# Side-chain choices in a nanobody against a protein adenylyltransferase

The site on this protein adenylyltransferase mixes exposed aromatic and aliphatic side chains with hydroxyls, acidic groups and open loop backbone. A binder must cover the greasy surfaces while compensating any polar group it takes away from water. Here the binder is a nanobody (VHH). All structures and binding effects are computed rather than measured, and may be mistaken.

Target sequence: MYVIETLRRHGKEIRERFSVRRMGVFGSYARGDQREGSDVDILVEFDKPTFDNFMDLSIYLKDLLGKEVDLVTPNSLSPYIRPMVEKEVVWCG

Starting nanobody: EVQLVESGGRLVRTGGSLRLSCAASGYTSDNSESGWFRQAPGKEREVVAAIHLGTGLYWYADSVKGRFTISRDNAKNTVYLQMNSLKPEDTAVYYCARTGGPYFTDDYEKSMLYWGQGTQVTVSS

Here is the predicted structure of the unmutated complex.
Amino acid sequence: MYVIETLRRHGKEIRERFSVRRMGVFGSYARGDQREGSDVDILVEFDKPTFDNFMDLSIYLKDLLGKEVDLVTPNSLSPYIRPMVEKEVVWCG
Amino acid sequence: EVQLVESGGRLVRTGGSLRLSCAASGYTSDNSESGWFRQAPGKEREVVAAIHLGTGLYWYADSVKGRFTISRDNAKNTVYLQMNSLKPEDTAVYYCARTGGPYFTDDYEKSMLYWGQGTQVTVSS
């Protein structure tokens, strides 16, 4: 399964249902060195960040991809870690 | 409540290697970050490495980049600092610390809710 392609194909639904401004993949799936069982690391920016949007998106993505998902927002990351994510993220829309 | 216990600090020669461990008891969120700090005599405490516990993403200060490696073993609730090519200027008390959850503040050191007691690393000529 191509994670980035799948997320791009569902981009309109994700943006509209969960108020997502943009979303991207980082970590092993962005680099292409993932192992079987690797979690999918996803960076999300919300237009309207709410607990429900975060949790509902996490559940949706886990079901859509059939994989465990580590969903993070930029503001939940320290100023040391955040730039490292931003340098490697592959935006899906 | 969370307790952090560092171990592994000792006297080593210049060019030597040392591995520090930071074992945590109690629950911390995988949205937490862990950092290694050091304080040399007469200097301010500084962050040398950081790791996000959930994703494994990491950062290094320029002074240690290429020589130190931070890593985690979530099954053991332990964070490591592998220190290679040690120099006398690496002599310091090393502290591990963790946030209590997601990052909320502009001051990295003040975001650390839990601290270990420190372990001494001494690098001789």

Numbering is sequential along each chain, with no antibody scheme. Every replacement is made in the binder and compared with the running best, initially the starting nanobody.

## Y103->Q

Problem: Does Y103->Q, in CDR3, give the target a stronger partner than the running best?

Solution: No, an equivalent one is predicted. Y103 rests against target L77, S78 and P79, and its backbone hydrogen-bonds to that of target S76. Glutamine only grazes target N75, while binder L57 shifts from target V85 to I81. The tyrosine's contacts appear dispensable, but with no gain, the start remains the running best.

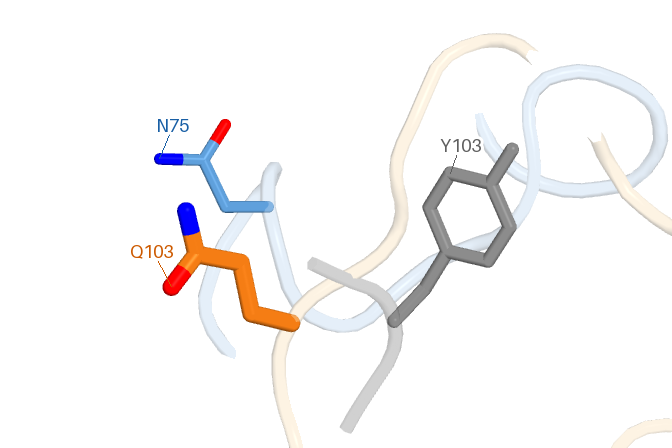
Y103->Q near target N75, with the old binder laid onto the new pose, the old side chain gray, the new one orange and the target blue. Here and below, any dashes link polar atoms that lie close in one sampled model; the text follows the consensus of the predictions, so the two can differ.

## Y103->D

Problem: How would you describe the impact of Y103->D on binding?

Solution: Negligible, by prediction. Aspartate gives up the tyrosine's contacts along target S76 to P79 and just brushes N75. Even a short, charged side chain is tolerated, which suggests that the position can stay exposed to water. Y103 is kept.

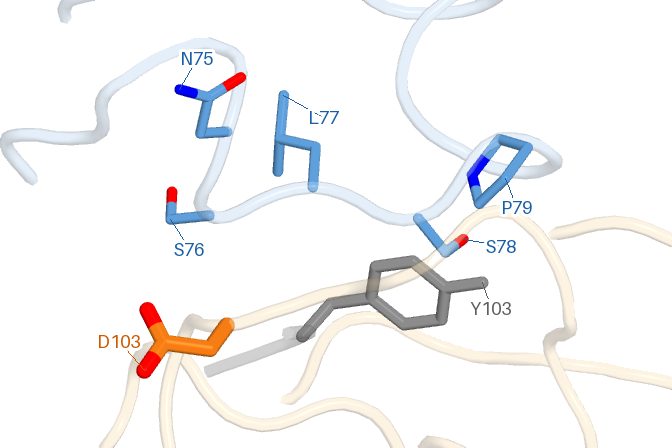
Y103->D beside target residues N75 to P79.

## E33->G

Problem: Would E33->G, in CDR1, tighten or loosen the grip on the target?

Solution: It is predicted to loosen it greatly. E33 hydrogen-bonds to both the backbone and the side chain of target S78, and lies against S78 and I81. Glycine has no side chain to do this, and the variant has no reliable modelled placement. The lost bonds are a plausible cause, and E33 stays.

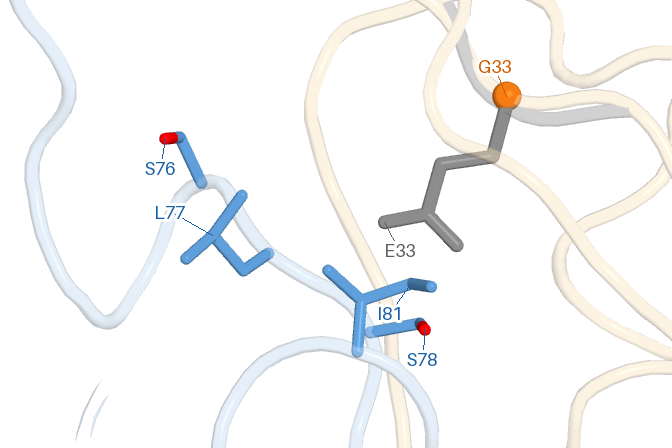
E33->G laid onto the earlier pose, with target S76, L77, S78 and I81.

## P102->Q

Problem: Can P102->Q, in CDR3, be regarded as beneficial for engagement of the target?

Solution: No, it is computed to be inconsequential. Proline leans on target S76, whereas glutamine only skims N75. Elsewhere, binder N31 gains a hydrogen bond to the backbone of target L71, and binder Y103 settles against target S76. Binder T55 leaves target D41, and binder L57 trades target V85 for I81. These gains and losses may cancel, and P102 is retained.

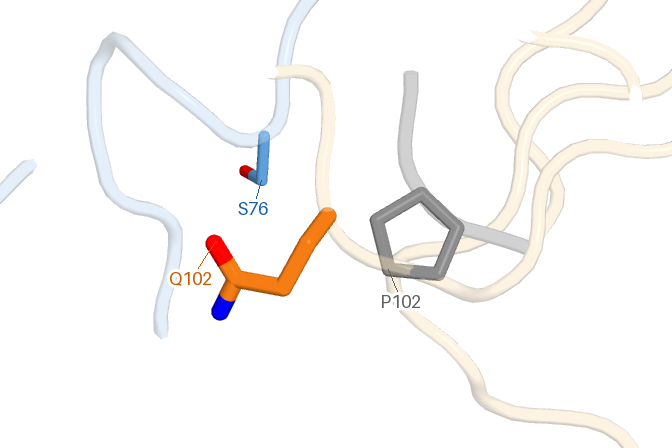
P102->Q next to target S76.

## E33->N

Problem: Does E33->N strengthen how the binder holds onto the target?

Solution: No, predicted binding gets much weaker. Asparagine can form hydrogen bonds, but it is neutral and shorter than glutamate, so it may be unable to reproduce the bonds to target S78. No dependable pose emerges to check this against, and the design is set aside.

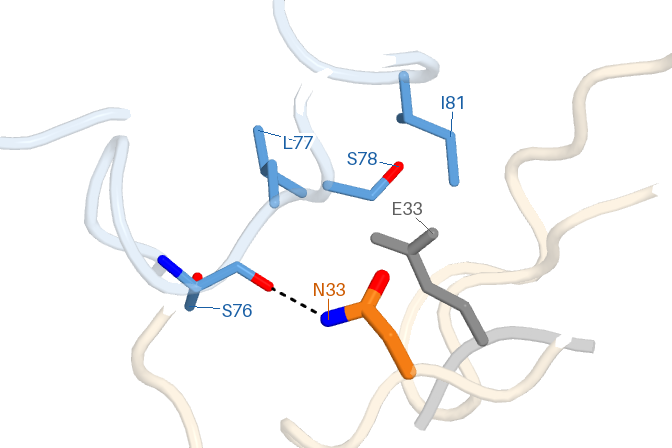
E33->N with target S76, L77, S78 and I81.

## E33->D

Problem: Could E33->D weaken the interaction with the target?

Solution: Yes, it is expected to, though less severely than glycine or asparagine. Aspartate keeps the carboxylate on a chain one methylene shorter. Its placement is uncertain, but a reasonable inference is that the charge helps and that glutamate's length is needed to deliver it to target S78. E33 remains.

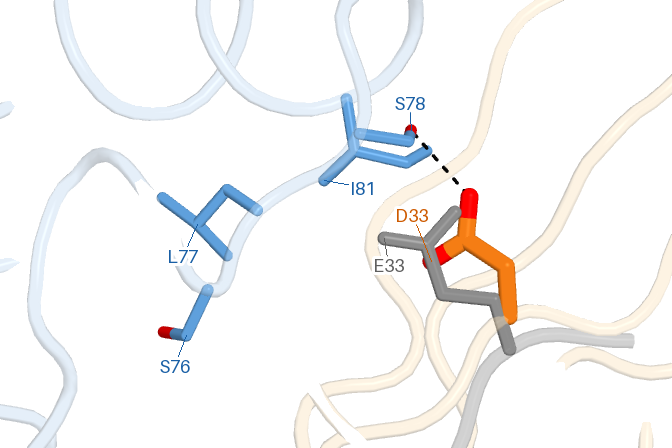
E33->D alongside target S76, L77, S78 and I81.

## E33->H

Problem: Could you check whether E33->H gives the target a stronger partner than the running best?

Solution: It gives a far weaker one in the prediction, and is dropped. Histidine puts a rigid, mostly neutral ring where a flexible acid meets target S78 and I81. The variant finds no convincing binding position, so the ability to hydrogen-bond seems insufficient in itself.

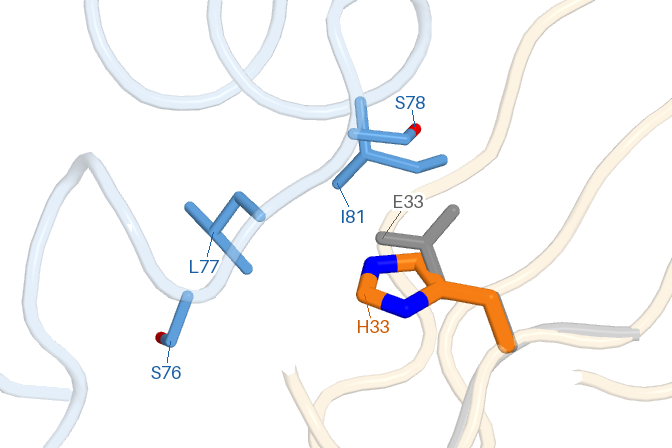
E33->H laid onto the earlier pose, near target S76, L77, S78 and I81.

## E33->R

Problem: What impact does E33->R have on binding?

Solution: A strongly negative one is predicted, and glutamate stays. Arginine has ample reach, but its bulky, positive tip donates hydrogen bonds where a carboxylate accepts them. That probably mismatches target S78, although the modelled complex is too uncertain to show it.

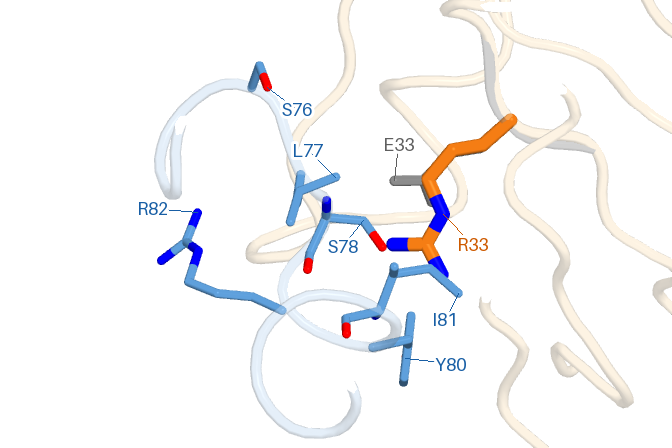
E33->R laid onto the earlier pose, among target residues including S78, Y80, I81 and R82.

## Y103->S

Problem: Would Y103->S tighten or loosen the grip on the target?

Solution: Neither, as modelled. Serine loses the ring's packing on target L77, S78 and P79, along with the backbone bond to S76, and makes only glancing contact with N75. Like glutamine and aspartate, it implies that this position needs little bulk. The running best is unchanged.

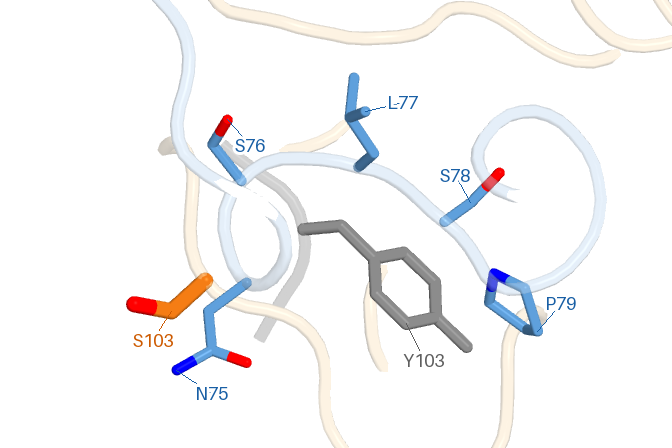
Y103->S beside target residues N75 to P79.

## Y108->M

Problem: Can Y108->M, in CDR3, be regarded as beneficial for engagement of the target?

Solution: No, it is predicted to be detrimental. Y108 lies against target S78 and Y80, and with methionine the binder cannot be placed reliably. A flexible thioether is hydrophobic, but probably substitutes poorly for a flat ring beside target Y80. Y108 is kept: two tyrosines in one loop can differ in importance even when both touch the target.

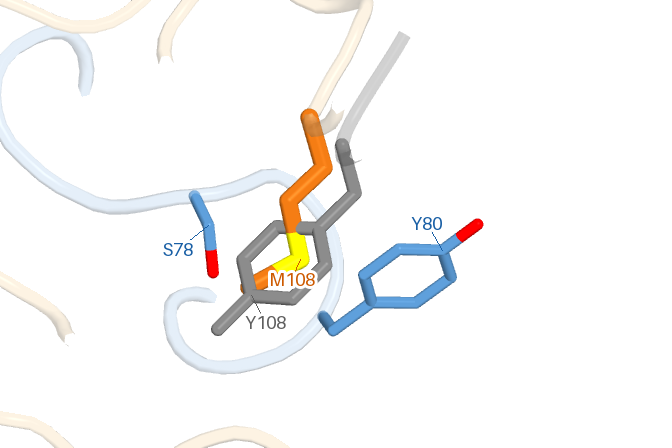
Y108->M with target S78 and Y80.

## T55->S

Problem: Does T55->S, in CDR2, strengthen how the binder holds onto the target?

Solution: Yes, it strengthens predicted binding. Threonine touches target F26 and D41, while serine, lacking the methyl group, keeps only F26. Binder H52 now meets target I81, and binder L57 reaches target E88. The smaller side chain may let CDR2 seat more closely. This design becomes the running best.

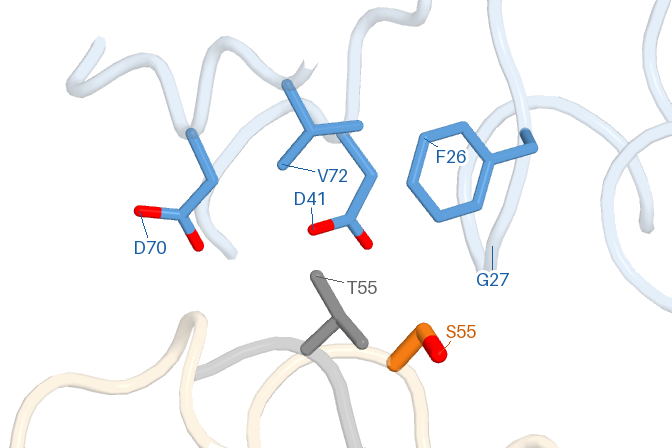
T55->S among target F26, G27, D41, D70 and V72.

## E33->Q

Problem: With S55 in place, could E33->Q weaken the interaction with the target?

Solution: Yes, a large weakening is predicted, with no trustworthy pose. Glutamine matches glutamate's length and nearly its shape, but ends in a neutral amide. Read together with aspartate, it suggests that the bonds to target S78 need both charge and reach. E33 is retained.

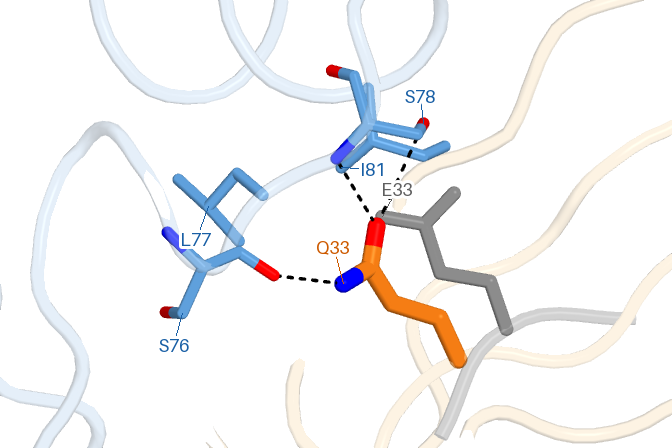
E33->Q near target S76, L77, S78 and I81.

## Y103->F

Problem: Does Y103->F offer the target a stronger partner than the running best?

Solution: No, the computed partner is equivalent. Phenylalanine removes only the hydroxyl, yet the tyrosine's packing and backbone bond give way to faint contact with target N75 and S76. Those interactions again seem to count for little, and Y103 stays.

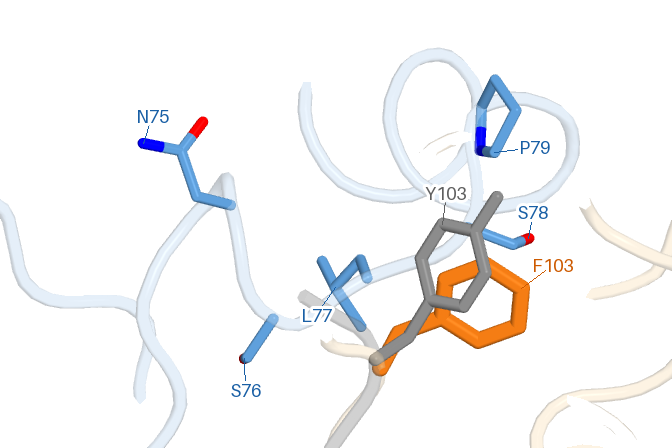
Y103->F beside target residues N75 to P79.

## K110->A

Problem: How would you describe the impact of K110->A, in CDR3, on binding?

Solution: Negligible, according to the prediction. Neither lysine nor alanine makes lasting contact with the target, so the charge probably matters little. Binder F104 gains a contact with target S76 to no evident benefit, and the replacement is not carried forward.

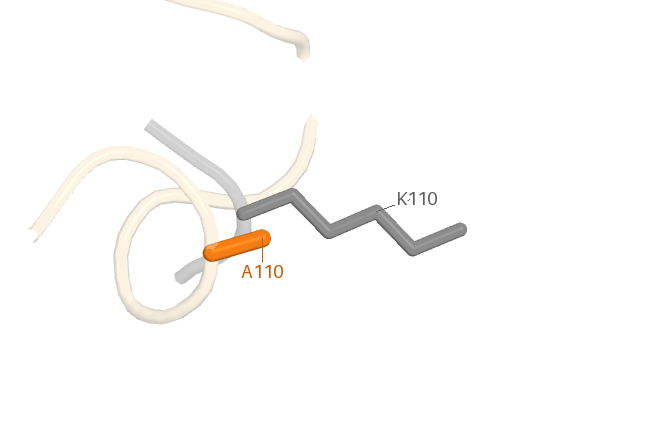
K110->A, with no target residue close enough to draw.

## S55->N

Problem: Would S55->N tighten or loosen the grip on the target?

Solution: It is expected to loosen it. Both side chains rest on target F26, so the contacts do not explain the difference. Since asparagine and threonine are both larger than serine and both fare worse, space here may be limited. S55 remains.

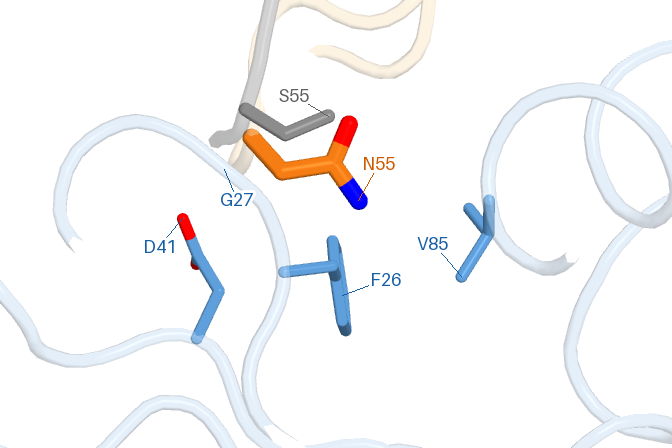
S55->N among target F26, G27, D41 and V85.

## S32->K

Problem: Can S32->K, in CDR1, be regarded as beneficial for engagement of the target?

Solution: Yes, a benefit is predicted. Neither residue touches the target consistently, and the new contacts appear in CDR3. Binder Y103 meets target N75, while binder F104 rests on target S76 and forms a backbone-to-backbone hydrogen bond with N75. Lysine may act indirectly by changing how the loops sit. K32 joins S55 in the running best.

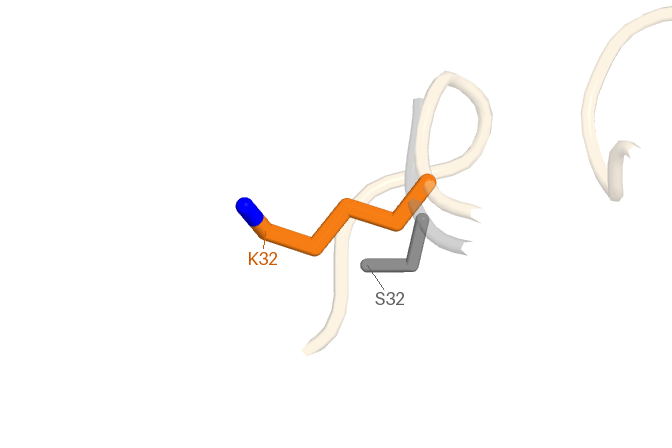
S32->K, with no target residue near enough to be shown.

## T99->P

Problem: Does T99->P, at the base of CDR3, strengthen how the binder holds onto the target?

Solution: Yes, modelled binding strengthens. Position 99 has no persistent target contact before or after, and the only gain is binder Y103 lying against target S76. Proline restricts backbone rotation and may steady CDR3 in a suitable shape, though the contacts cannot establish that. P99 is carried forward.

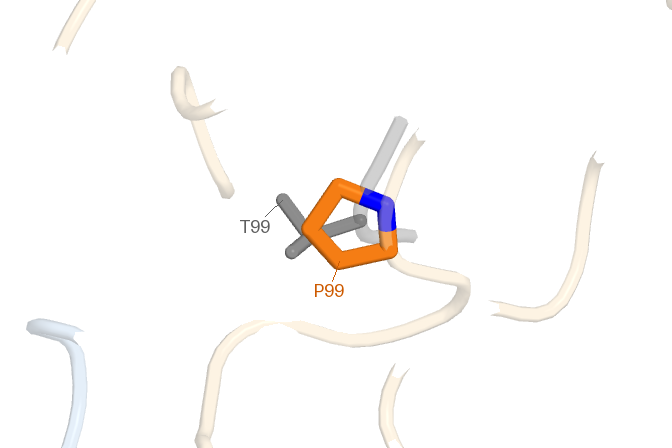
T99->P, with no target residue within drawing range.

## T55->S/S32->K/T99->P

The best design overall combines these replacements, and its predicted binding is far better than that of the start.

Final nanobody: EVQLVESGGRLVRTGGSLRLSCAASGYTSDNKESGWFRQAPGKEREVVAAIHLGSGLYWYADSVKGRFTISRDNAKNTVYLQMNSLKPEDTAVYYCARPGGPYFTDDYEKSMLYWGQGTQVTVSS

Its interface is modelled with confidence. Binder E33 keeps its bonds to target S78. In CDR2, S55 touches target F26 and bonds through its backbone to target R31. In CDR3, F104 lies along target S76, L77 and S78, with Y103 against target N75 and S76.

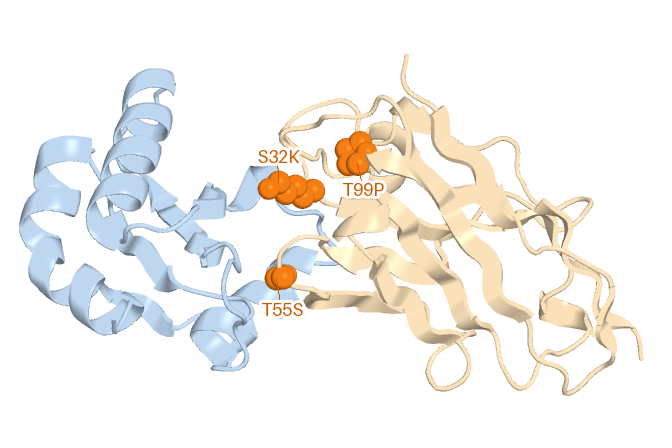
The whole final complex, with the target pale blue, the binder pale orange and the side chains from T55->S/S32->K/T99->P as orange spheres.

## What this target wants from a binder

Above all, the predictions favor glutamate at binder position 33, where a carboxylate with enough reach can engage target S78. They also favor tyrosine over methionine at 108, against target Y80, and a small serine at 55, beside target F26. Lysine at 32 and proline at 99 are preferred too, apparently through indirect effects on the loops.

Much of the remaining modelled interface is packing. Binder V47 and W59 help cover target Y80, binder A50 and H52 meet target I81, and binder L57 lies on target M84, V85 and E88. Binder F104 adds a backbone bond to target N75. None of these positions is varied, so their preferences are untested.

The predictions argue against shortening, neutralizing or reversing the charge of binder E33, enlarging S55, or trading the ring of Y108 for a flexible chain. Binder positions 102, 103 and 110 tolerate the replacements tried, although those comparisons all precede the addition of K32 and P99.